Mutations of a nanobody against a helical face of Helicobacter RusA

The surface covered by the binder was mainly one helical face of a RusA family crossover junction endodeoxyribonuclease from Helicobacter, with charged side chains lying beside a hydrophobic patch. The binder was a nanobody of 118 residues, numbered here sequentially along its chain. All structures and binding effects described below were predicted by computation, and none was measured.

Target sequence: MHLDIEFKTEKIPSVNHTYSMGKNGVFKEKEVSCFQRELSVFANIQAQKQKARFFKGEQLEVALTFSVKNMRRDLDNMLKPVLDALQGIVFKNDCQIMRLTCIKKESKKAYELVYISVSEWNP

Starting nanobody sequence: QVQLVESGGGLVQAGGSLRLSCVVSGSISDDYIMGWYRQAPGKQRELVAAIFRSGTLGYVDSVKGRFTISKDNAKKTVYLQMNSLKPEDTADYFCNLDDPDEGFTQVWGQGTQVTVSS

Structure prediction before any mutation:
Amino acid sequence: MHLDIEFKTEKIPSVNHTYSMGKNGVFKEKEVSCFQRELSVFANIQAQKQKARFFKGEQLEVALTFSVKNMRRDLDNMLKPVLDALQGIVFKNDCQIMRLTCIKKESKKAYELVYISVSEWNP
Amino acid sequence: QVQLVESGGGLVQAGGSLRLSCVVSGSISDDYIMGWYRQAPGKQRELVAAIFRSGTLGYVDSVKGRFTISKDNAKKTVYLQMNSLKPEDTADYFCNLDDPDEGFTQVWGQGTQVTVSS
Repeated sequence: MHLDIEFKTEKIPSVNHTYSMGKNGVFKEKEVSCFQRELSVFANIQAQKQKARFFKGEQLEVALTFSVKNMRRDLDNMLKPVLDALQGIVFKNDCQIMRLTCIKKESKKAYELVYISVSEWNP
Repeated sequence: QVQLVESGGGLVQAGGSLRLSCVVSGSISDDYIMGWYRQAPGKQRELVAAIFRSGTLGYVDSVKGRFTISKDNAKKTVYLQMNSLKPEDTADYFCNLDDPDEGFTQVWGQGTQVTVSS
């Protein structure tokens, strides 16, 4: 069983501008929070459309492809916003991820894109 | 502080229509993210429809083609037009708002009950 998501966005955010919990008056950047919430909602719609069950305890393989307009963007800084958006929607916790494959490539479009594939890990 | 009040629920025969309203009170930006959710007895709350900041609309498959989400910024109201209602649509319906300019706190309404009879 697997879930495939193609999410279009104006810009994929960078973790370097994210900050921790808001309890102490420190805010996440607006664009990081908006990206995460919209991706969470979109992933929820896609999971229902694809009849993908929530992965509550399974070991997972996750593949991410980032299509970006600026190739100077660091690949690893884009991971956390995406994985956080899927937690609680697609899978319970990112500790379930046994293999994570990430690709960055240049976008030829006016928008950026995150392709996400989540499946059970079969070693 | 932002508050949401749903209305428009009720009892309707299968095949009928209802229009739900969610009135937003308080100060909000025009680029808020909004969704309608529903909860049937004994089930968890599930997404029904959403309005993205771009204005793009999203629907779950079970309601696509039958339900329409929209908003009227002048009235600070978000709507869910529900057509061709089925008994499976019976639930409490809730609107949810996430205002990016208000510290990203999710706000929920109290809900409005929709009952669809056979």

In the starting model, Asp31 of CDR1 paired with target Lys30, and Ile33 lay against target Arg37 and Glu38. CDR2 contributed Phe52 and Arg53, CDR3 contributed Asp98 and Phe104, and framework residues reached the stretch from target Val41 to Lys49. Each step mutated the incumbent, the best design up to that point, and was compared with it.

1. Pro100Lys with Phe104Arg was predicted to weaken binding greatly, and the starting design was kept. In CDR3, Pro100 had grazed target Lys30 and Cys34, while Phe104 had rested on Lys30, Ser33 and Cys34. The variant could not be placed with confidence. Added positive charge near target Lys30 and Arg37 may have been repulsive, although neither mutation was tested alone.

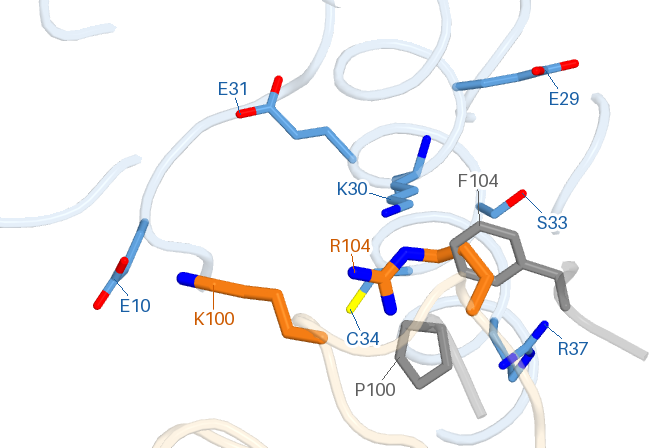
Phe104Arg and Pro100Lys near target Lys30, Ser33, Cys34 and Arg37, with old side chains in gray, new ones in orange and target residues in blue. Here and below, any dashes link polar atoms that lie close in one sampled model; the text goes by what most predictions agree on, which may be fewer bonds.

2. Arg53Asn ranked far lower and was discarded. The CDR2 arginine had formed salt bridges with target Glu31 and Glu38, packed against Cys34 and Glu38, and made a backbone hydrogen bond with Glu38. No reliable pose emerged for the variant, presumably because a short, neutral asparagine could neither span the glutamates nor balance their charge.

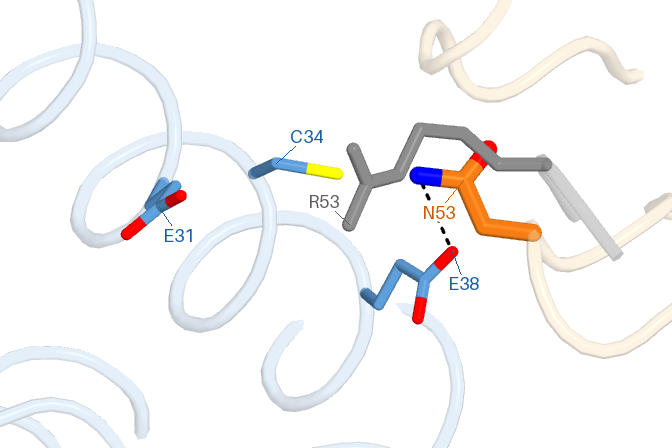
Arg53Asn with target Glu31, Cys34 and Glu38.

3. With Phe52Gly and Pro100Gln, predicted affinity was much lower, so the incumbent stayed. The CDR2 phenylalanine had covered target Glu38, Val41 and Phe42, whereas Pro100 had made only marginal contact. The new binding mode was uncertain. Glycine would leave the hydrophobic patch uncovered, but losing the proline could also have loosened CDR3.

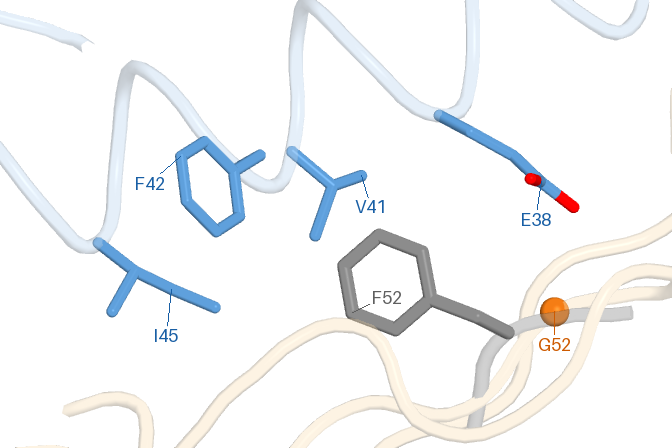
Phe52Gly with target Glu38, Val41, Phe42 and Ile45.

4. The combination of Phe52Leu and Phe104Met was expected to reduce affinity and was not kept. Both mutations preserved hydrophobic character while removing a ring, one over target Val41 and Phe42 and the other over Ser33 and Cys34. Shape may therefore have mattered as well as hydrophobicity, though without a dependable model the loss could not be assigned to either site.

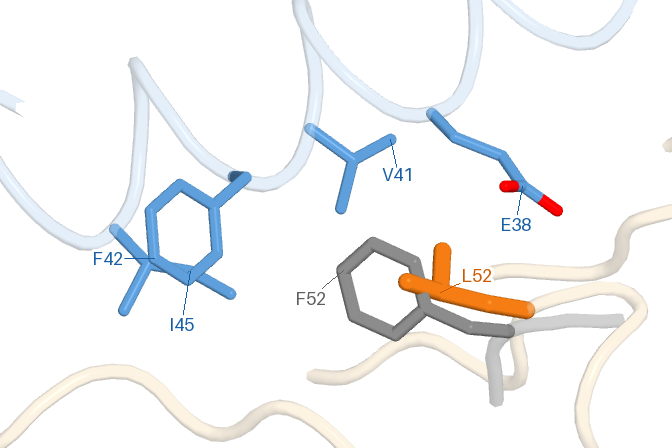
Phe52Leu beside target Glu38, Val41, Phe42 and Ile45.

5. Phe104Trp alone gave what was expected to be a much weaker binder, and it was dropped. The contacts of the phenylalanine with target Lys30, Ser33 and Cys34 gave way to an unresolved pose. The larger indole ring may not have fitted between CDR3 and the helix.

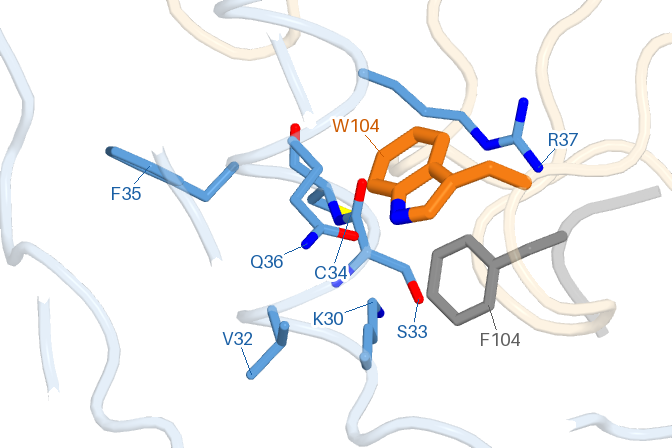
Phe104Trp, laid onto the earlier design's pose, with target Lys30, Ser33, Cys34 and Arg37.

6. Phe52Trp and Asp98Glu together ranked far below the incumbent, which was retained. Phe52 had occupied the patch at target Val41 and Phe42, and Asp98 had formed a salt bridge with target Arg37. The variant had no trustworthy placement. Each mutation kept the original chemistry but enlarged the side chain, so crowding at either site was plausible.

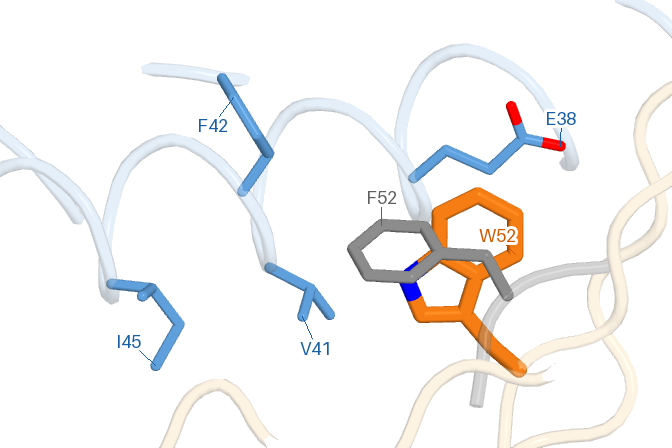
Phe52Trp near target Glu38, Val41, Phe42 and Ile45.

7. A large fall in predicted affinity followed Phe52Asp with Arg53Tyr, and neither was carried forward. No convincing complex was obtained. In the old pose, aspartate would face hydrophobic side chains and the like charge of target Glu38, while tyrosine could not replace the salt bridges to Glu31 and Glu38.

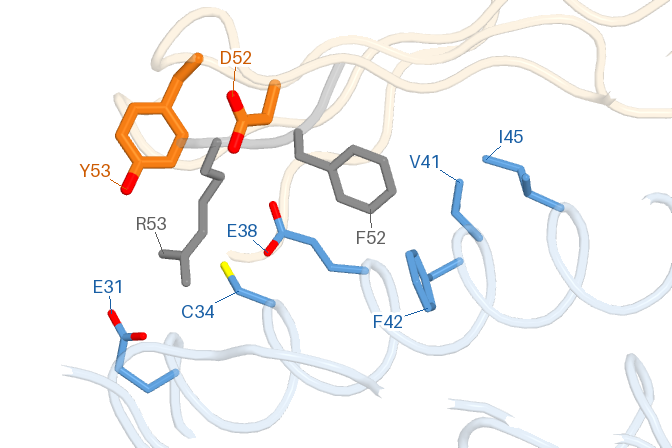
Phe52Asp and Arg53Tyr, laid onto the earlier design's pose, with target Glu31, Glu38, Val41 and Phe42.

8. Asp31Glu with Phe52Ser was predicted to weaken binding severely and was rejected. Glutamate retained the charge that had paired with target Lys30, but serine offered little to cover Val41 and Phe42. The serine thus seemed the likelier cause, although the pose was too uncertain to confirm this.

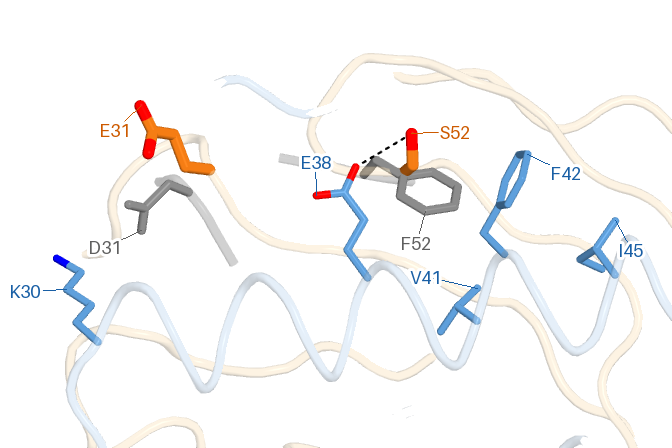
Phe52Ser and Asp31Glu with target Lys30, Glu38, Val41 and Phe42.

9. Arg53Phe was expected to reduce affinity sharply, leaving the incumbent unchanged. A ring might have mimicked the packing of arginine against target Cys34, but it offered no charge to Glu31 or Glu38, and the variant found no settled position. Together with Arg53Asn, this suggested that neither polarity nor bulk could substitute for a long, positive side chain.

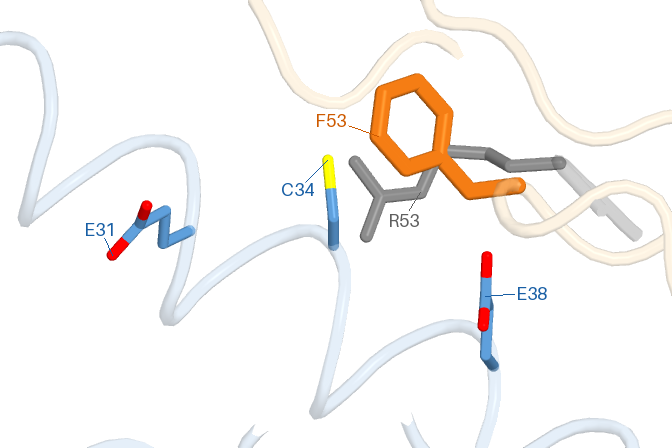
Arg53Phe beside target Glu31, Cys34 and Glu38.

10. Tyr59Phe with Phe104Leu left predicted affinity about the same, and the pair was not adopted. At CDR2 position 59, either ring only brushed target Ile45. Leu104 still rested on target Ser33 and Cys34, though no longer on Lys30. Apparently neither the tyrosine hydroxyl nor an aromatic ring at 104 was essential.

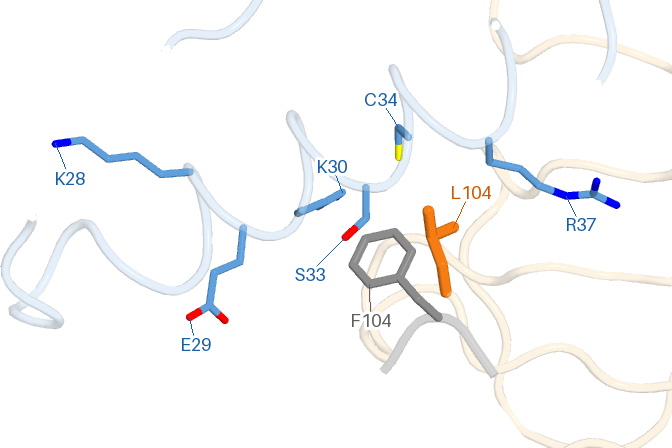
Phe104Leu with target Lys30, Ser33, Cys34 and Arg37.

11. Ile33Thr and Asp98Phe ranked roughly level with the incumbent and did not replace it. Thr33 kept the packing on target Arg37 and Glu38 and added a hydrogen bond to Glu38. Phe98 gave up the salt bridge with Arg37 but lay against it and Ser33, while binder Gln106 gained a hydrogen bond to Arg37. These gains may have offset the lost ion pair.

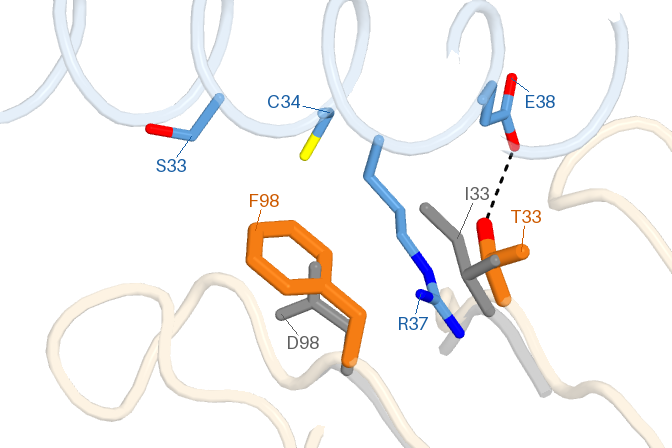
Ile33Thr and Asp98Phe with target Ser33, Cys34, Arg37 and Glu38.

12. Pro100Trp with Gly103Met was expected to yield a far weaker binder and was set aside. Both CDR3 residues had only skimmed the target, Pro100 at Lys30 and Cys34 and Gly103 at Phe27. The variant's pose was unreliable. Bulky replacements may have collided with the target or disturbed a loop shaped by proline and glycine.

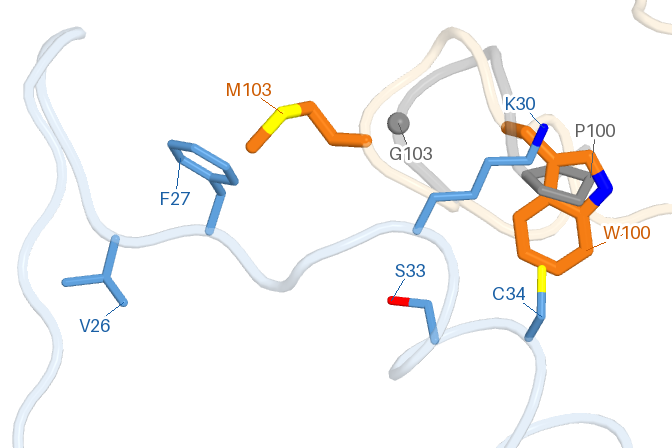
Pro100Trp and Gly103Met near target Phe27, Lys30, Ser33 and Cys34.

13. Ile33Phe was predicted to strengthen binding greatly, and the variant became the incumbent. The CDR1 ring kept the contacts with target Arg37 and Glu38 and also reached Val41, probably filling space that isoleucine had left open. Binder Gln106 gained a hydrogen bond to Arg37. Binder Asp31 lost its salt bridge with Lys30, which suggested that this pairing was dispensable.

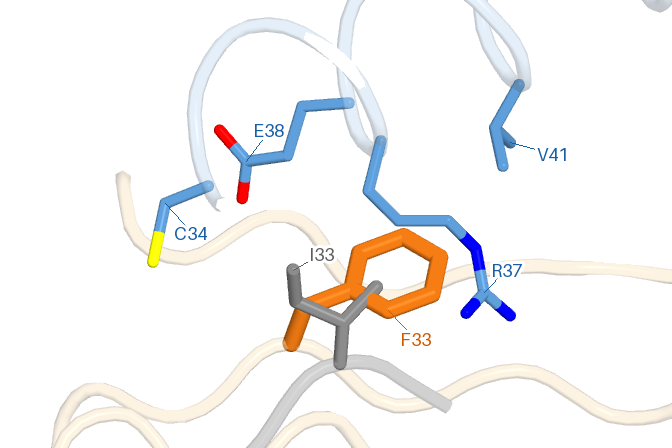
Ile33Phe with target Cys34, Arg37, Glu38 and Val41.

14. Asn96Arg with Phe104Leu ranked much lower, so the Ile33Phe design remained. In CDR3, Asn96 had hydrogen bonded to target Arg37, whereas Arg96 pressed a like charge against it. The hydrogen bonds from binder Tyr37 and Gln106 to that arginine also disappeared. Leu104 kept Ser33 but lost Cys34, which binder Pro100 now contacted. Since leucine had been tolerated in step 10, repulsion from Arg96 was the more probable cause.

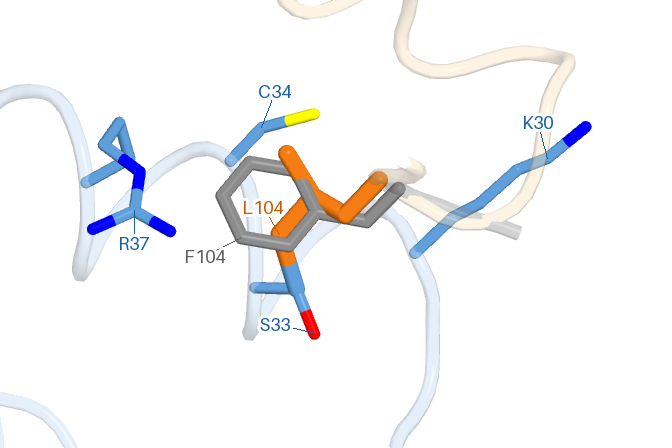
Phe104Leu near target Lys30, Ser33, Cys34 and Arg37.

15. Asp98Asn made no appreciable difference to predicted affinity and was not retained. The salt bridge with target Arg37 became a hydrogen bond, and packing moved from Arg37 to Cys34. Other contacts shifted, with binder Phe52 reaching target Ile45 and binder Arg53 leaving Cys34. As in step 11, a negative charge at 98 appeared optional.

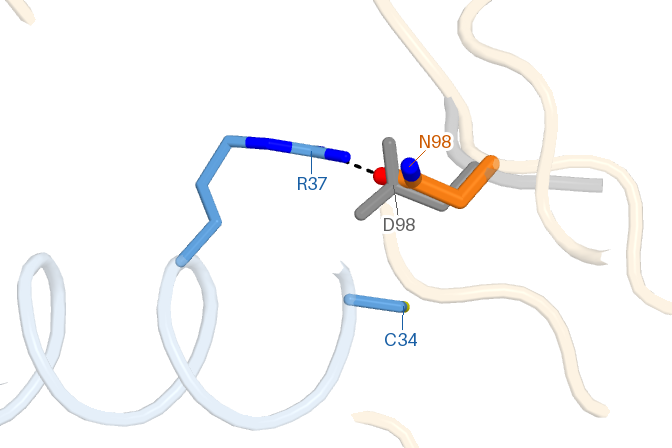
Asp98Asn with target Cys34 and Arg37, with the old binder laid onto the new pose.

16. For Arg53Asp with Phe104Leu, predicted affinity was far lower, and the incumbent stood. The leucine replaced a ring lying on target Ser33 and Cys34, while the aspartate reversed the charge facing Glu31 and Glu38. Although no pose could be trusted, repulsion at position 53 would fit the earlier losses on removing this arginine.

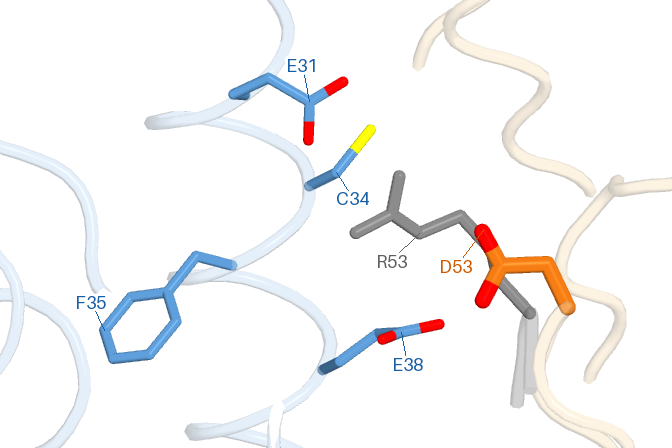
Arg53Asp, laid onto the earlier design's pose, with target Glu31, Cys34, Phe35 and Glu38.

17. Glu102Asp with Phe104Ala was expected to enhance affinity, and both were carried forward. Position 102 had no stable target contact before or after, and alanine gave up the packing on target Ser33 and Cys34. Elsewhere, binder Phe52 reached target Phe7, Ser54 reached Lys8, and Asp61 left Lys49 and formed a backbone hydrogen bond with Gln48. Binder Asp98 lost its packing on Arg37. The mutated residues' own contacts did not explain the gain, though a smaller CDR3 may have let the nanobody settle differently.

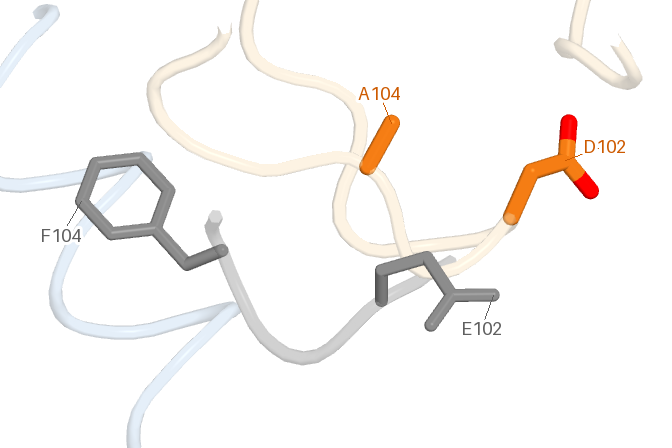
Phe104Ala and Glu102Asp, with the old binder laid onto the new pose and no target residue close enough to be drawn.

18. Thr56Asp with Asp101Ser ranked higher and became the incumbent. In CDR2, Thr56 had grazed target Phe42, whereas Asp56 formed a salt bridge with Lys8 on a neighbouring strand. In CDR3, Asp101 had sat near the like charges of target Glu10 and Glu31, while neutral Ser101 lightly touched Phe27. Binder Gln106 gained packing on Arg37, while Phe52 left Phe7 and Thr105 left Lys30. The new ion pair and the relief of repulsion could each have helped, but they were not separated.

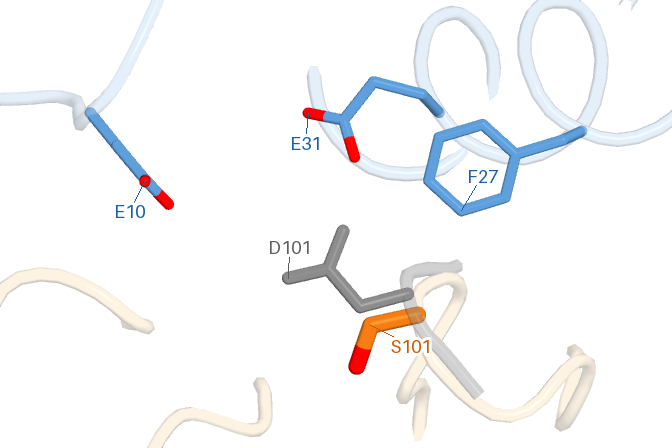
Asp101Ser with target Glu10, Phe27 and Glu31.

The best design overall came from step 18 and carried Ile33Phe, Thr56Asp, Asp101Ser, Glu102Asp and Phe104Ala. It ranked far above the starting nanobody, and its interface was modelled with confidence.

Final nanobody sequence: QVQLVESGGGLVQAGGSLRLSCVVSGSISDDYFMGWYRQAPGKQRELVAAIFRSGDLGYVDSVKGRFTISKDNAKKTVYLQMNSLKPEDTADYFCNLDDPSDGATQVWGQGTQVTVSS

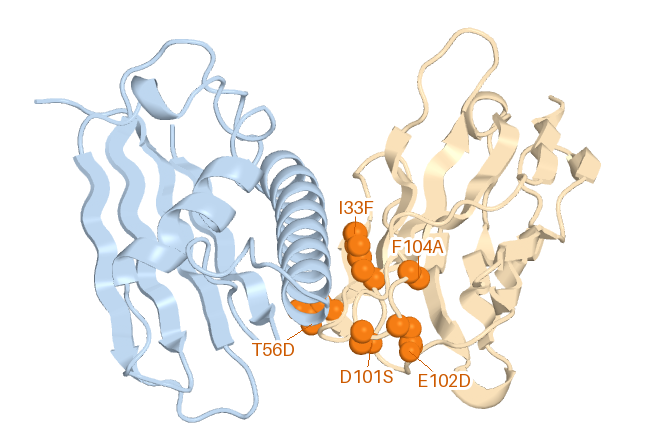
The whole final complex, with the target in pale blue, the binder in pale orange and the side chains that differ from the start as orange spheres.

The predictions favored a core of three binder residues around target Glu38. Phe33 covered target Cys34, Arg37, Glu38 and Val41, and was the only improvement traced to a single mutation. Arg53 supplied a long, positive side chain to target Glu31 and Glu38, and every variant lacking it ranked far lower. Phe52 covered target Val41 and Phe42, and all its replacements ranked lower, although each came with a second mutation. Framework Leu47, Val60 and Asp61 extended the interface to target Ile45 and Gln48.

Around this core, the predictions favored matched charges and modest size. Target Arg37 accepted aspartate or asparagine at binder position 98. An acid at 56, facing target Lys8, and a neutral residue at 101, near target Glu10 and Glu31, were favored as a pair. The best design kept Pro100 and Gly103 against the helix and needed only alanine at 104. The features to avoid were tryptophan at 104 and, on the evidence of paired mutations, bulky residues at 100 and 103 and added positive charge near target Lys30 and Arg37.